# Substitutions in a minibinder against VapC

The target is the tRNA(fMet)-specific endonuclease VapC from Cyanophyceae.

Target sequence: MANLYILDTDHLSLFQNKDPIVTQRISQENPENIALTVITLQEQMKGWLKEINKYNSQPFNSNNKLVWAYKGLADEIEFFKSIRLLTFDDRAYKIYQLLVIQKLKRIGTMDLRIASIAKSVNGIVVTRNRQDFQNVPNLVLEDWTIS

Starting binder: SLFQAMFDFLQRKIRRDLDLALANGEIDEEEDEEAVQAFLAGWKELLRKFGIDPGSVDMTVTR

A model of the two together, with the target as the first chain:
């Protein structure tokens, strides 16, 4: 009966930075009802790998940001261990294939995978990007950046 | 708890950023300690605002 709320990347970033509106809304929920997807994990890891790669190519002994970047990667992994994580499993994949056939407008591939995960668990996608998701049939959306 | 996860993430972030600043000579040890104390004070205020017992979150910041 309790709703399952799936935070998109923007909401995760706001939570990680103590945004008062997002943090207040999360404080009202049982932690078991807040989840992230592996798609958001993929986005965060891509960002850290890009930072690491950026500093791999820089002159040796200029500001030691490579150490900083590897610590950032490790810290993100630790954070994701502490939050419910939804995978892109066979059920989500089947839904994804059915949605792809419908050729929905405005939604990119990664957001369609988030939507497919959400539909597979009857979850609510928490996003600022209603326009990207609104064409997905039978998907419930909320925006926790507005009070 | 999600607040413990948020605190752990934020304390690791500030430690990572302060370590870089120390290594680059941008701050000294006193400035590092001041930044840590300001972070902890801000966090305690946030928990109080939401009615969360500060004792329910382990607020250790390690170097």

All structures and outcomes here are computed rather than measured, with each effect drawn from a comparison of predicted interfaces.

## Alanine in place of Phe3, asparagine in place of Arg16, glutamine in place of Leu20

On the binder's first helix, Phe3 touches target Thr23 and Ser27, and Leu20 touches Asn64, Lys65 and Trp68. Binder Arg16 lies against target Trp48, Trp68, Lys71 and Gly72 and forms a salt bridge with Asp75. True or false: this variant would outperform the starting design.

False, it is predicted to underperform badly, with no reliable placement on the target. Losing two hydrophobic side chains and a charge pair probably weakens both ends of the helix's hold.

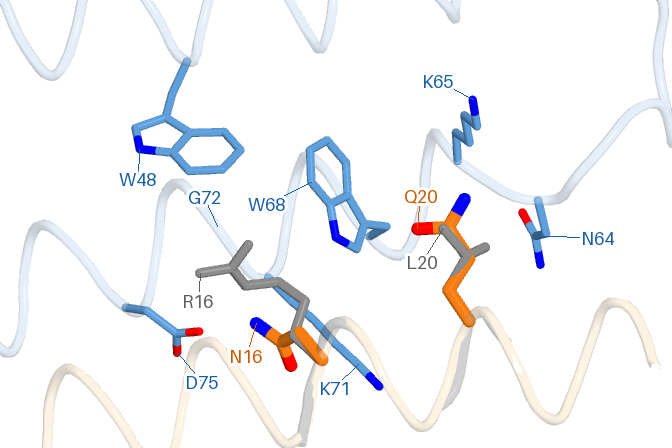
Asparagine in place of Arg16 and glutamine in place of Leu20 are overlaid on the earlier pose near target Trp68 and Asp75, with old side chains gray, new ones orange and target residues blue. Only one of the repeated predictions is pictured each time, with dashes for its possible hydrogen bonds; the description keeps to bonds found in a majority of the models.

## Isoleucine in place of Leu2, glutamate in place of Ala5, lysine in place of Leu10

Binder Leu2 nestles among target Ile26, Pro31, Ile34 and Ile83, while Ala5 meets target Phe79 and Leu10 meets target Lys18. Good idea or bad idea for binding?

Bad idea; predicted binding drops sharply, and the pose is uncertain. Glutamate may put a charge against a nonpolar surface, and lysine may repel target Lys18.

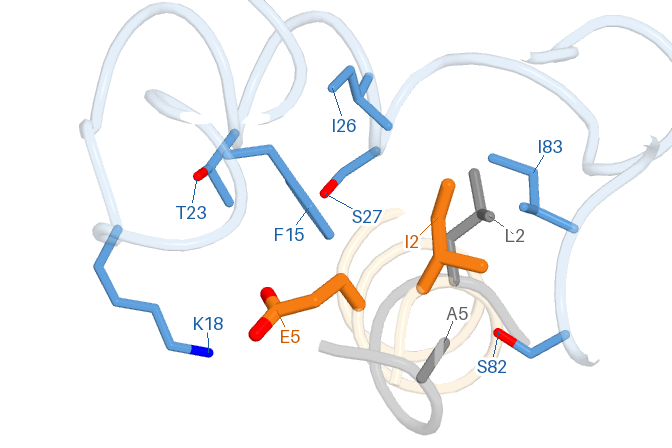
Isoleucine in place of Leu2 and glutamate in place of Ala5, with target Ile26, Ser82 and Ile83.

## Arginine in place of Phe9, glutamine in place of Leu10

Binder Phe9 rests on target Gln16 and Phe79, and Leu10 on target Lys18. Does binding get worse or better?

Much worse, by prediction, and no dependable pose emerges. Losing the contact between two aromatic rings is a plausible cause, though the glutamine may contribute.

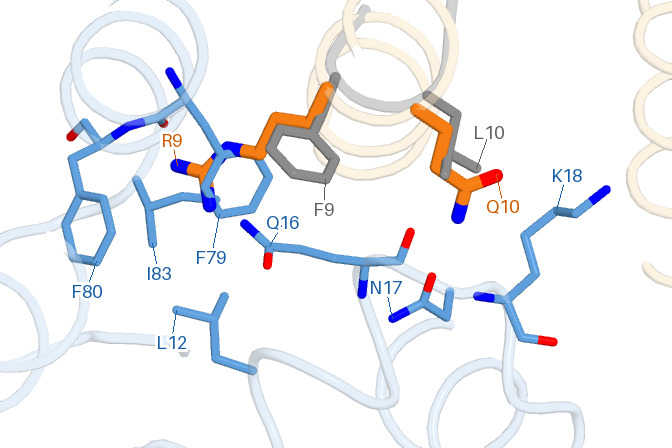
Arginine in place of Phe9 and glutamine in place of Leu10, overlaid on the earlier pose near target Gln16, Lys18 and Phe79.

## Valine in place of Leu20, lysine in place of Leu46

Binder Leu20 touches target Asn64, Lys65 and Trp68, and Leu46, on the binder's second helix, touches target Lys18. True or false: these substitutions make a weaker binder.

True, it is predicted to be weaker, with its placement unresolved. Valine may have too little reach, and the new lysine brings like charges together.

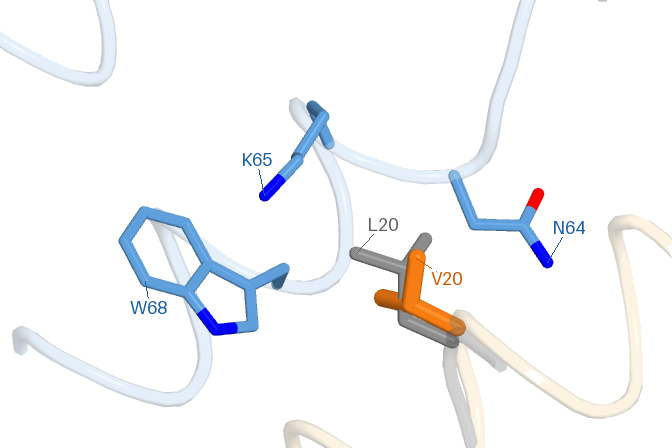
Valine in place of Leu20, with target Asn64, Lys65 and Trp68.

## Arginine in place of Leu2, tyrosine in place of Leu46

Binder Leu2 occupies the hydrophobic patch around target Ile34, and Leu46 leans on target Lys18. True or false: this variant would outperform the best design so far.

False, it is predicted to fall far behind and has no trustworthy pose. Burying arginine among nonpolar residues is probably costly, though tyrosine's bulk could also matter.

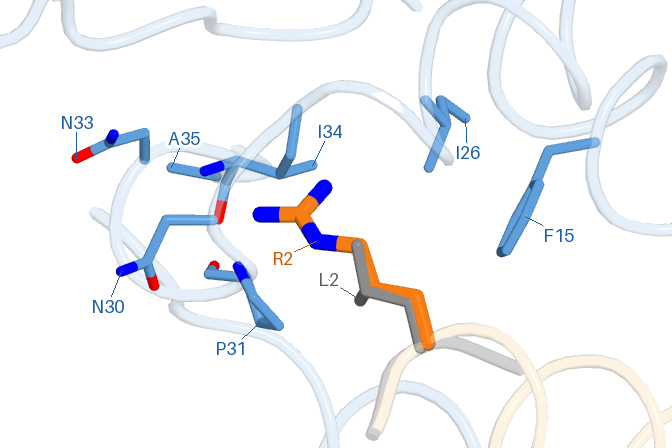
Arginine in place of Leu2, overlaid on the earlier pose near target Ile26, Pro31 and Ile34.

## Valine in place of Ala5, serine in place of Phe50

Binder Ala5 touches target Phe79, while Phe50, on the second helix, covers target Thr23 and Gln24. Good idea or bad idea?

Neither, really. Predicted binding holds about steady, and the starting design stays. Val5 reaches target Phe79, Ser82 and Ile83, but Ser50 makes no lasting contact and binder Arg12 leaves target Glu78. Gains and losses may cancel.

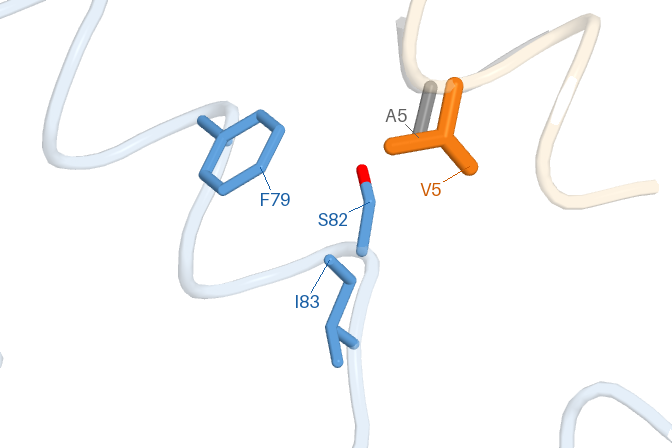
Valine in place of Ala5, with target Phe79, Ser82 and Ile83.

## Histidine in place of Leu20, leucine in place of Phe50

Binder Leu20 meets target Asn64, Lys65 and Trp68, and Phe50 meets target Thr23 and Gln24. Does binding get worse or better?

Most likely neither, by prediction, so the pair is not kept. His20 retains target Asn64 and Lys65, and Leu50 retains target Gln24. Binder Phe9 gains target Glu76, while Leu2 loses target Ile26. Both substituted positions seem to allow some variety.

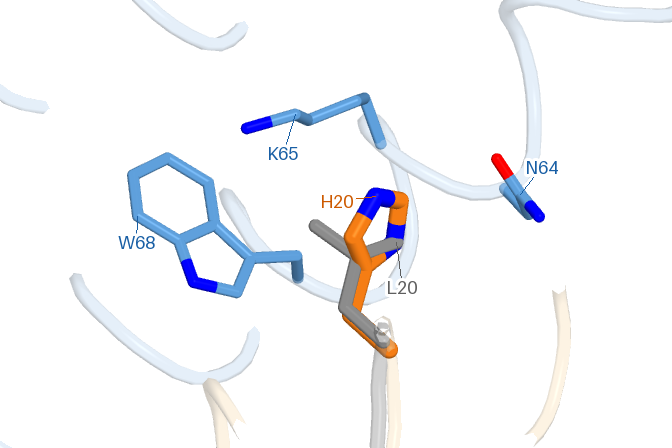
Histidine in place of Leu20, with target Asn64, Lys65 and Trp68.

## Leucine in place of Met6, glutamate in place of Leu46

Binder Met6 lies against target Phe15, Lys18 and Thr23, and Leu46 touches the same lysine. True or false: these substitutions weaken binding.

False, predicted binding becomes far stronger, and both are carried forward. Leu6 sits on target Phe15 and Gln16, Glu46 only grazes target Lys18, and binder Phe50 gains target Pro20. The less flexible leucine may fit better, or glutamate may attract the lysine; this round cannot separate the two.

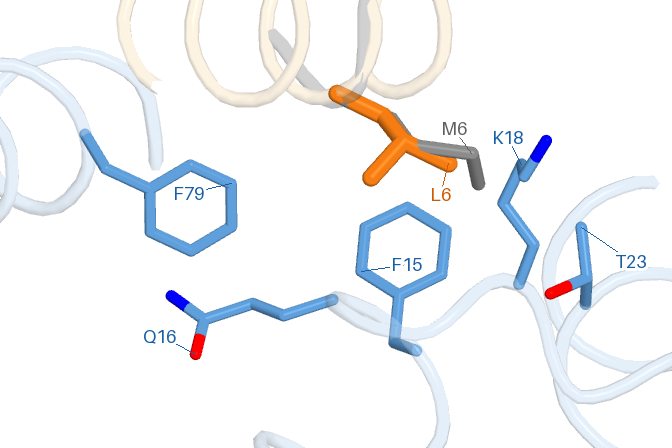
Leucine in place of Met6, with target Phe15, Gln16 and Lys18.

## Tyrosine in place of Leu2, histidine in place of Ala5, serine in place of Phe9

Binder Leu2 fills the patch around target Ile34, Ala5 now just brushes target Phe79 and Ser82, and Phe9 contacts target Gln16 and Phe79. True or false: this variant would beat the best design so far.

False, it is predicted to do far worse, without a credible pose. The larger residues may crowd the interface while serine leaves a gap.

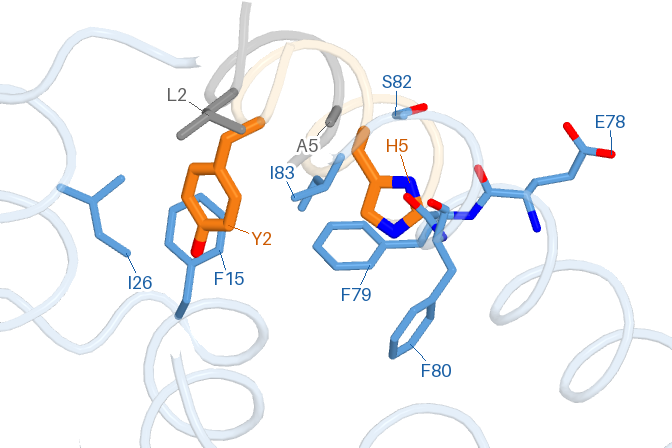
Tyrosine in place of Leu2 and histidine in place of Ala5, overlaid on the earlier pose near target Ile26, Phe79 and Ile83.

## Glutamine in place of Leu2, tyrosine in place of Asp17

Binder Leu2 touches target Ile26, Pro31, Ile34 and Ile83, and Asp17 hydrogen-bonds to target Trp68. Good idea or bad idea?

Bad idea; modelled affinity falls steeply, and the placement is unclear. A polar amide probably suits the hydrophobic patch poorly, and tyrosine may forfeit the hydrogen bond.

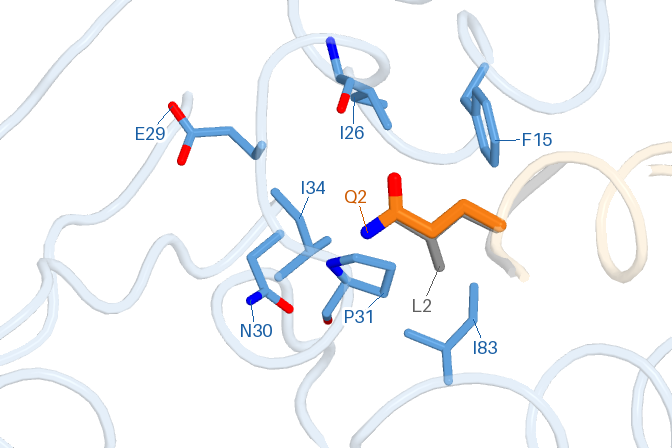
Glutamine in place of Leu2, overlaid on the earlier pose near target Pro31, Ile34 and Ile83.

## Leucine in place of Phe9, asparagine in place of Lys13

Binder Phe9 rests on target Gln16 and Phe79, while Lys13 skims target Asp75. Is binding worse or better with this pair?

Far worse, according to the prediction, which settles on no pose. Leucine may be unable to stand in for a flat ring, or a positive charge near target Asp75 may matter.

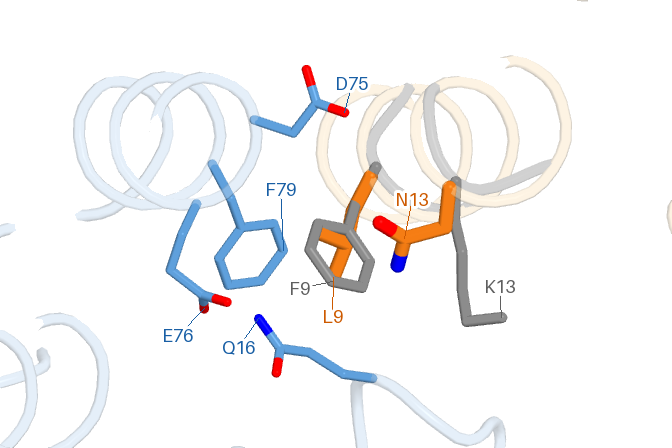
Leucine in place of Phe9 and asparagine in place of Lys13, overlaid on the earlier pose near target Gln16, Asp75 and Phe79.

## Leucine in place of Arg16, threonine in place of Asn24

Binder Arg16 pairs with target Asp75 and lies along Trp48, Trp68, Lys71 and Gly72. Binder Asn24 touches target Asn63 and hydrogen-bonds to its backbone. True or false: this variant binds more weakly.

True, it is predicted to be much weaker and cannot be placed reliably. Leucine cannot form the salt bridge, and threonine may miss the backbone bond.

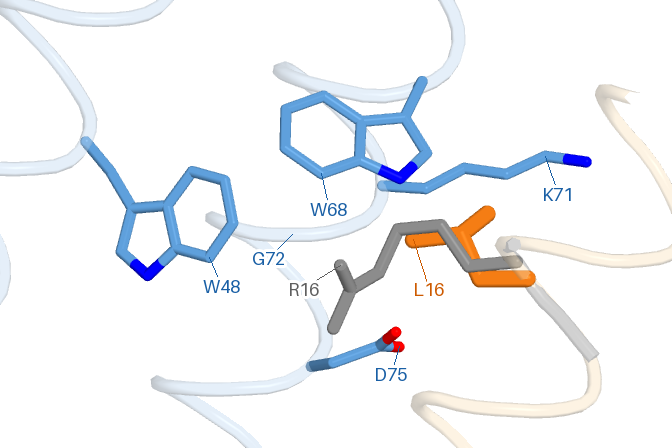
Leucine in place of Arg16, overlaid on the earlier pose near target Trp48, Trp68 and Asp75.

## Asparagine in place of Leu10, phenylalanine in place of Trp43

Binder Leu10 and Trp43, one on each helix, both press against target Lys18. True or false: this variant would outperform the best design so far.

True, it is predicted to bind better, and both substitutions are kept. Asn10 hydrogen-bonds to target Lys18 and the backbone of Gln16, while Phe43 maintains contact with that lysine. Binder Leu6 gains target Lys18, though Leu2 loses target Ile26 and Phe50 loses target Gln24. The hydrogen bonds plausibly help, but the smaller ring may too.

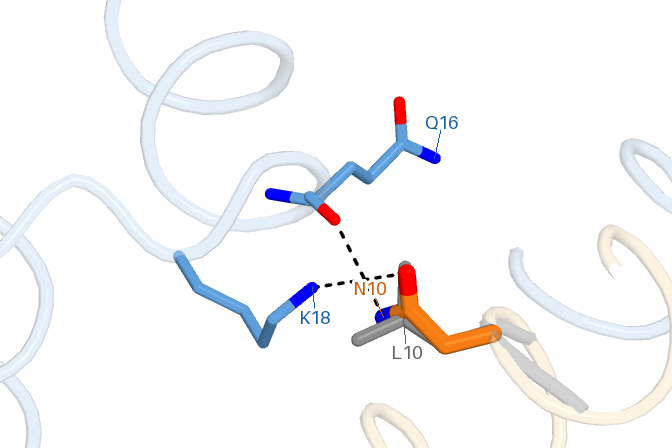
Asparagine in place of Leu10, with target Gln16 and Lys18.

## Phenylalanine in place of Leu6, leucine in place of Glu46

Binder Leu6 fits against target Phe15, Gln16 and Lys18, and Glu46 now rests on that lysine. Good idea or bad idea?

Bad idea; expected binding drops a long way, leaving no convincing pose. The ring may be too bulky for this site, although its effect is mixed with the loss of glutamate.

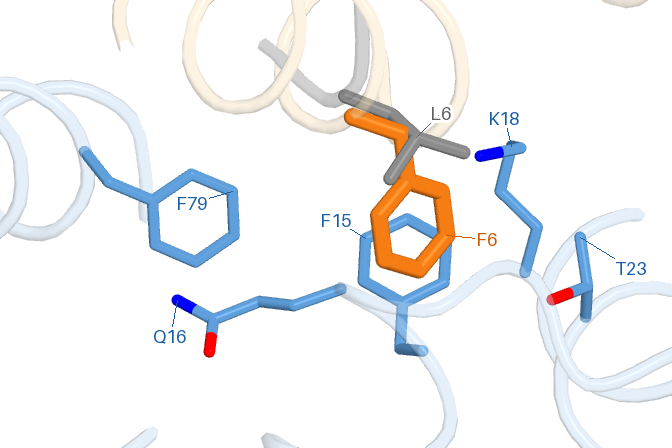
Phenylalanine in place of Leu6, overlaid on the earlier pose near target Phe15, Gln16 and Lys18.

## Asparagine in place of Asp19, leucine in place of Glu46, asparagine in place of Phe50

Binder Asp19 forms a salt bridge with target Lys71, Glu46 touches target Lys18, and Phe50 covers target Pro20 and Thr23. Does binding get worse or better?

Better, by prediction, and all three are carried forward. Asn50 hydrogen-bonds to the backbone of target Gln24 and touches Ser27, Leu46 meets target Lys18, and Asn19 has no stable partner. Binder Asn10 now nestles against target Lys18, while Arg16 loses target Trp48.

The backbone bond may help offset the lost salt bridge. Leu46 is acceptable here, which suggests, without proving, that position 6 drove both rounds in which it changed alongside position 46.

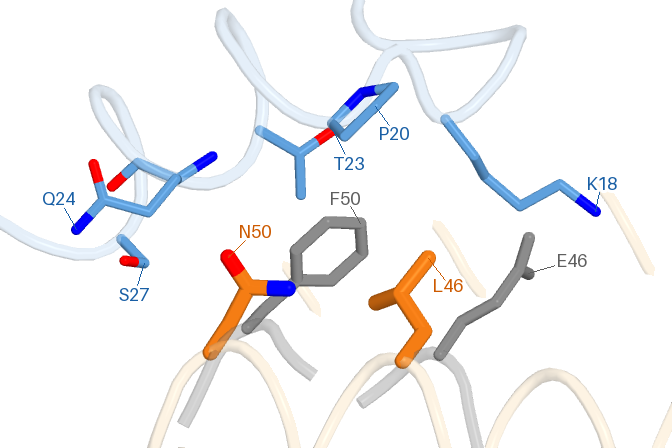
Asparagine in place of Phe50 and leucine in place of Glu46, with target Lys18, Gln24 and Ser27.

## Valine in place of Arg12, methionine in place of Arg16, threonine in place of Leu20

Binder Arg12 touches target Asp75 and Glu78, Arg16 pairs with that aspartate, and Leu20 meets target Asn64, Lys65 and Trp68. True or false: these substitutions make a weaker binder.

True, computed binding is far weaker, and the pose is in doubt. Removing both arginines probably costs the attraction to this acidic stretch of target helix.

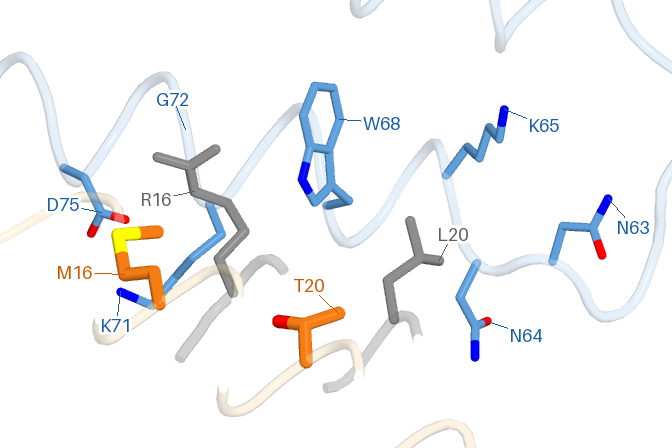
Methionine in place of Arg16 and threonine in place of Leu20, overlaid on the earlier pose near target Lys65, Trp68 and Asp75.

## Arginine in place of Phe9, tyrosine in place of Asn50, valine in place of Ile52

Binder Phe9 contacts target Gln16 and Phe79, Asn50 bonds to the backbone of target Gln24, and Ile52, in a binder loop, grazes target Ser27. True or false: this variant would beat the best design so far.

False, it is predicted to trail far behind, with no clear placement. Losing the aromatic contact, the backbone bond or both could explain this.

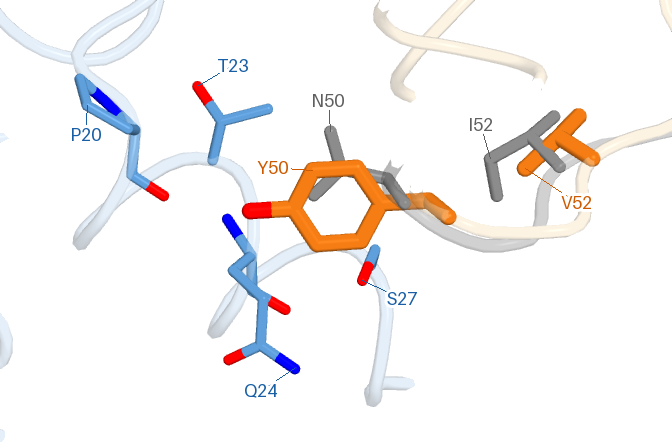
Tyrosine in place of Asn50 and valine in place of Ile52, overlaid on the earlier pose near target Gln24 and Ser27.

## Methionine in place of Lys13, phenylalanine in place of Arg16

Binder Lys13 brushes target Asp75, while Arg16 bridges to it and lies along target Trp68, Lys71 and Gly72. Good idea or bad idea?

Bad idea; predicted binding drops greatly. Phe16 touches target Val67, Trp68 and Lys71, and Met13 finds no steady partner. Binder Asp17 and Leu20 both lose target Trp68. Binder Arg12 takes over the salt bridge and Phe3 gains target Phe15, but these apparently do not make up the loss.

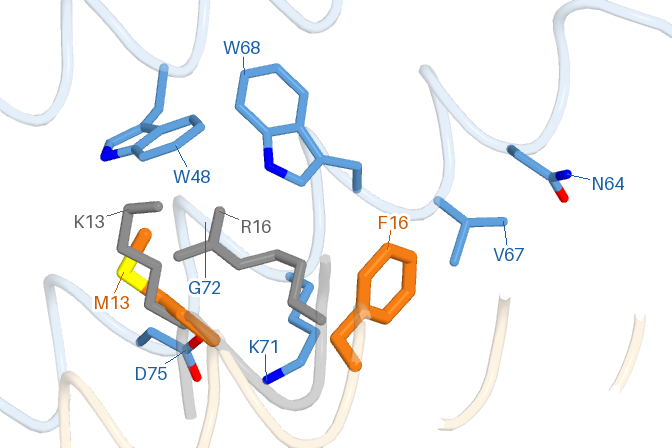
Phenylalanine in place of Arg16 and methionine in place of Lys13, with target Val67, Trp68, Lys71 and Asp75.

## Lysine in place of Leu2, lysine in place of Arg16

Binder Leu2 touches target Pro31, Ile34 and Ile83, and Arg16 spans target Trp68, Lys71, Gly72 and Asp75. Does binding get worse or better?

Much worse, by prediction, with no dependable pose. Lys2 probably puts a charge in the hydrophobic patch. Lys16 keeps arginine's charge but lacks its flat end group, and its own effect is unknown.

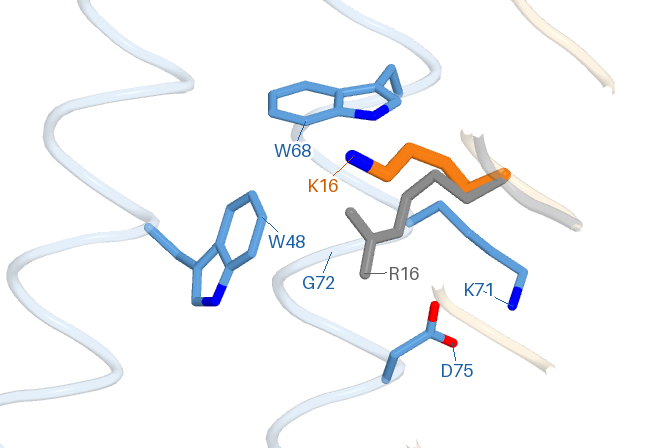
Lysine in place of Arg16, overlaid on the earlier pose near target Trp68, Lys71 and Asp75.

## What this target wants from a binder

The best design overall carries Leu6, Asn10, Asn19, Phe43 and Asn50. It is predicted to bind far better than the start, through a confidently modelled interface.

Final binder: SLFQALFDFNQRKIRRDLNLALANGEIDEEEDEEAVQAFLAGFKELLRKNGIDPGSVDMTVTR

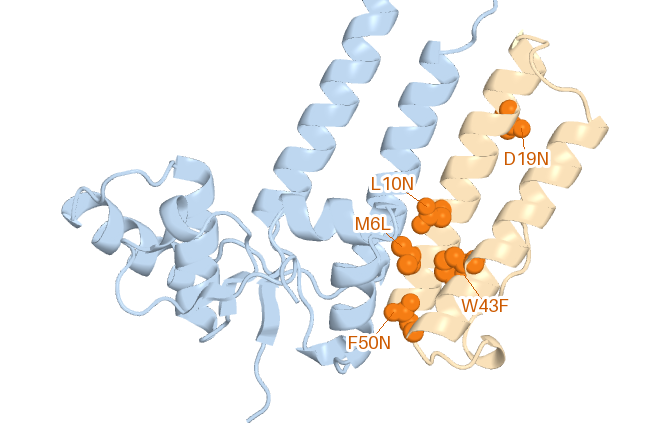
The whole final complex, with the target pale blue, the binder pale orange and side chains that differ from the start as orange spheres.

The predictions favor a first helix that begins with well-fitted hydrophobic residues: Leu2 against target Pro31, Ile34 and Ile83, Phe3 against target Thr23 and Ser27, Leu6 against target Phe15, and Phe9 against target Phe79. Farther along, they favor binder Arg12 and Arg16 facing target Asp75, with Asp17 and Leu20 engaging target Trp68.

They also favor small amides at binder positions 10 and 50, within hydrogen-bonding reach of the target backbone, and accept nonpolar Phe43 and Leu46 beside target Lys18. The salt bridge from binder position 19 appears dispensable.

No substitution is tested alone, so individual preferences remain inferences. Still, every variant that replaces binder Leu2, Phe9 or Arg16 is predicted to bind far worse. The predictions favor keeping those three, keeping charge out of the hydrophobic patch, and avoiding a bulky ring at binder position 6.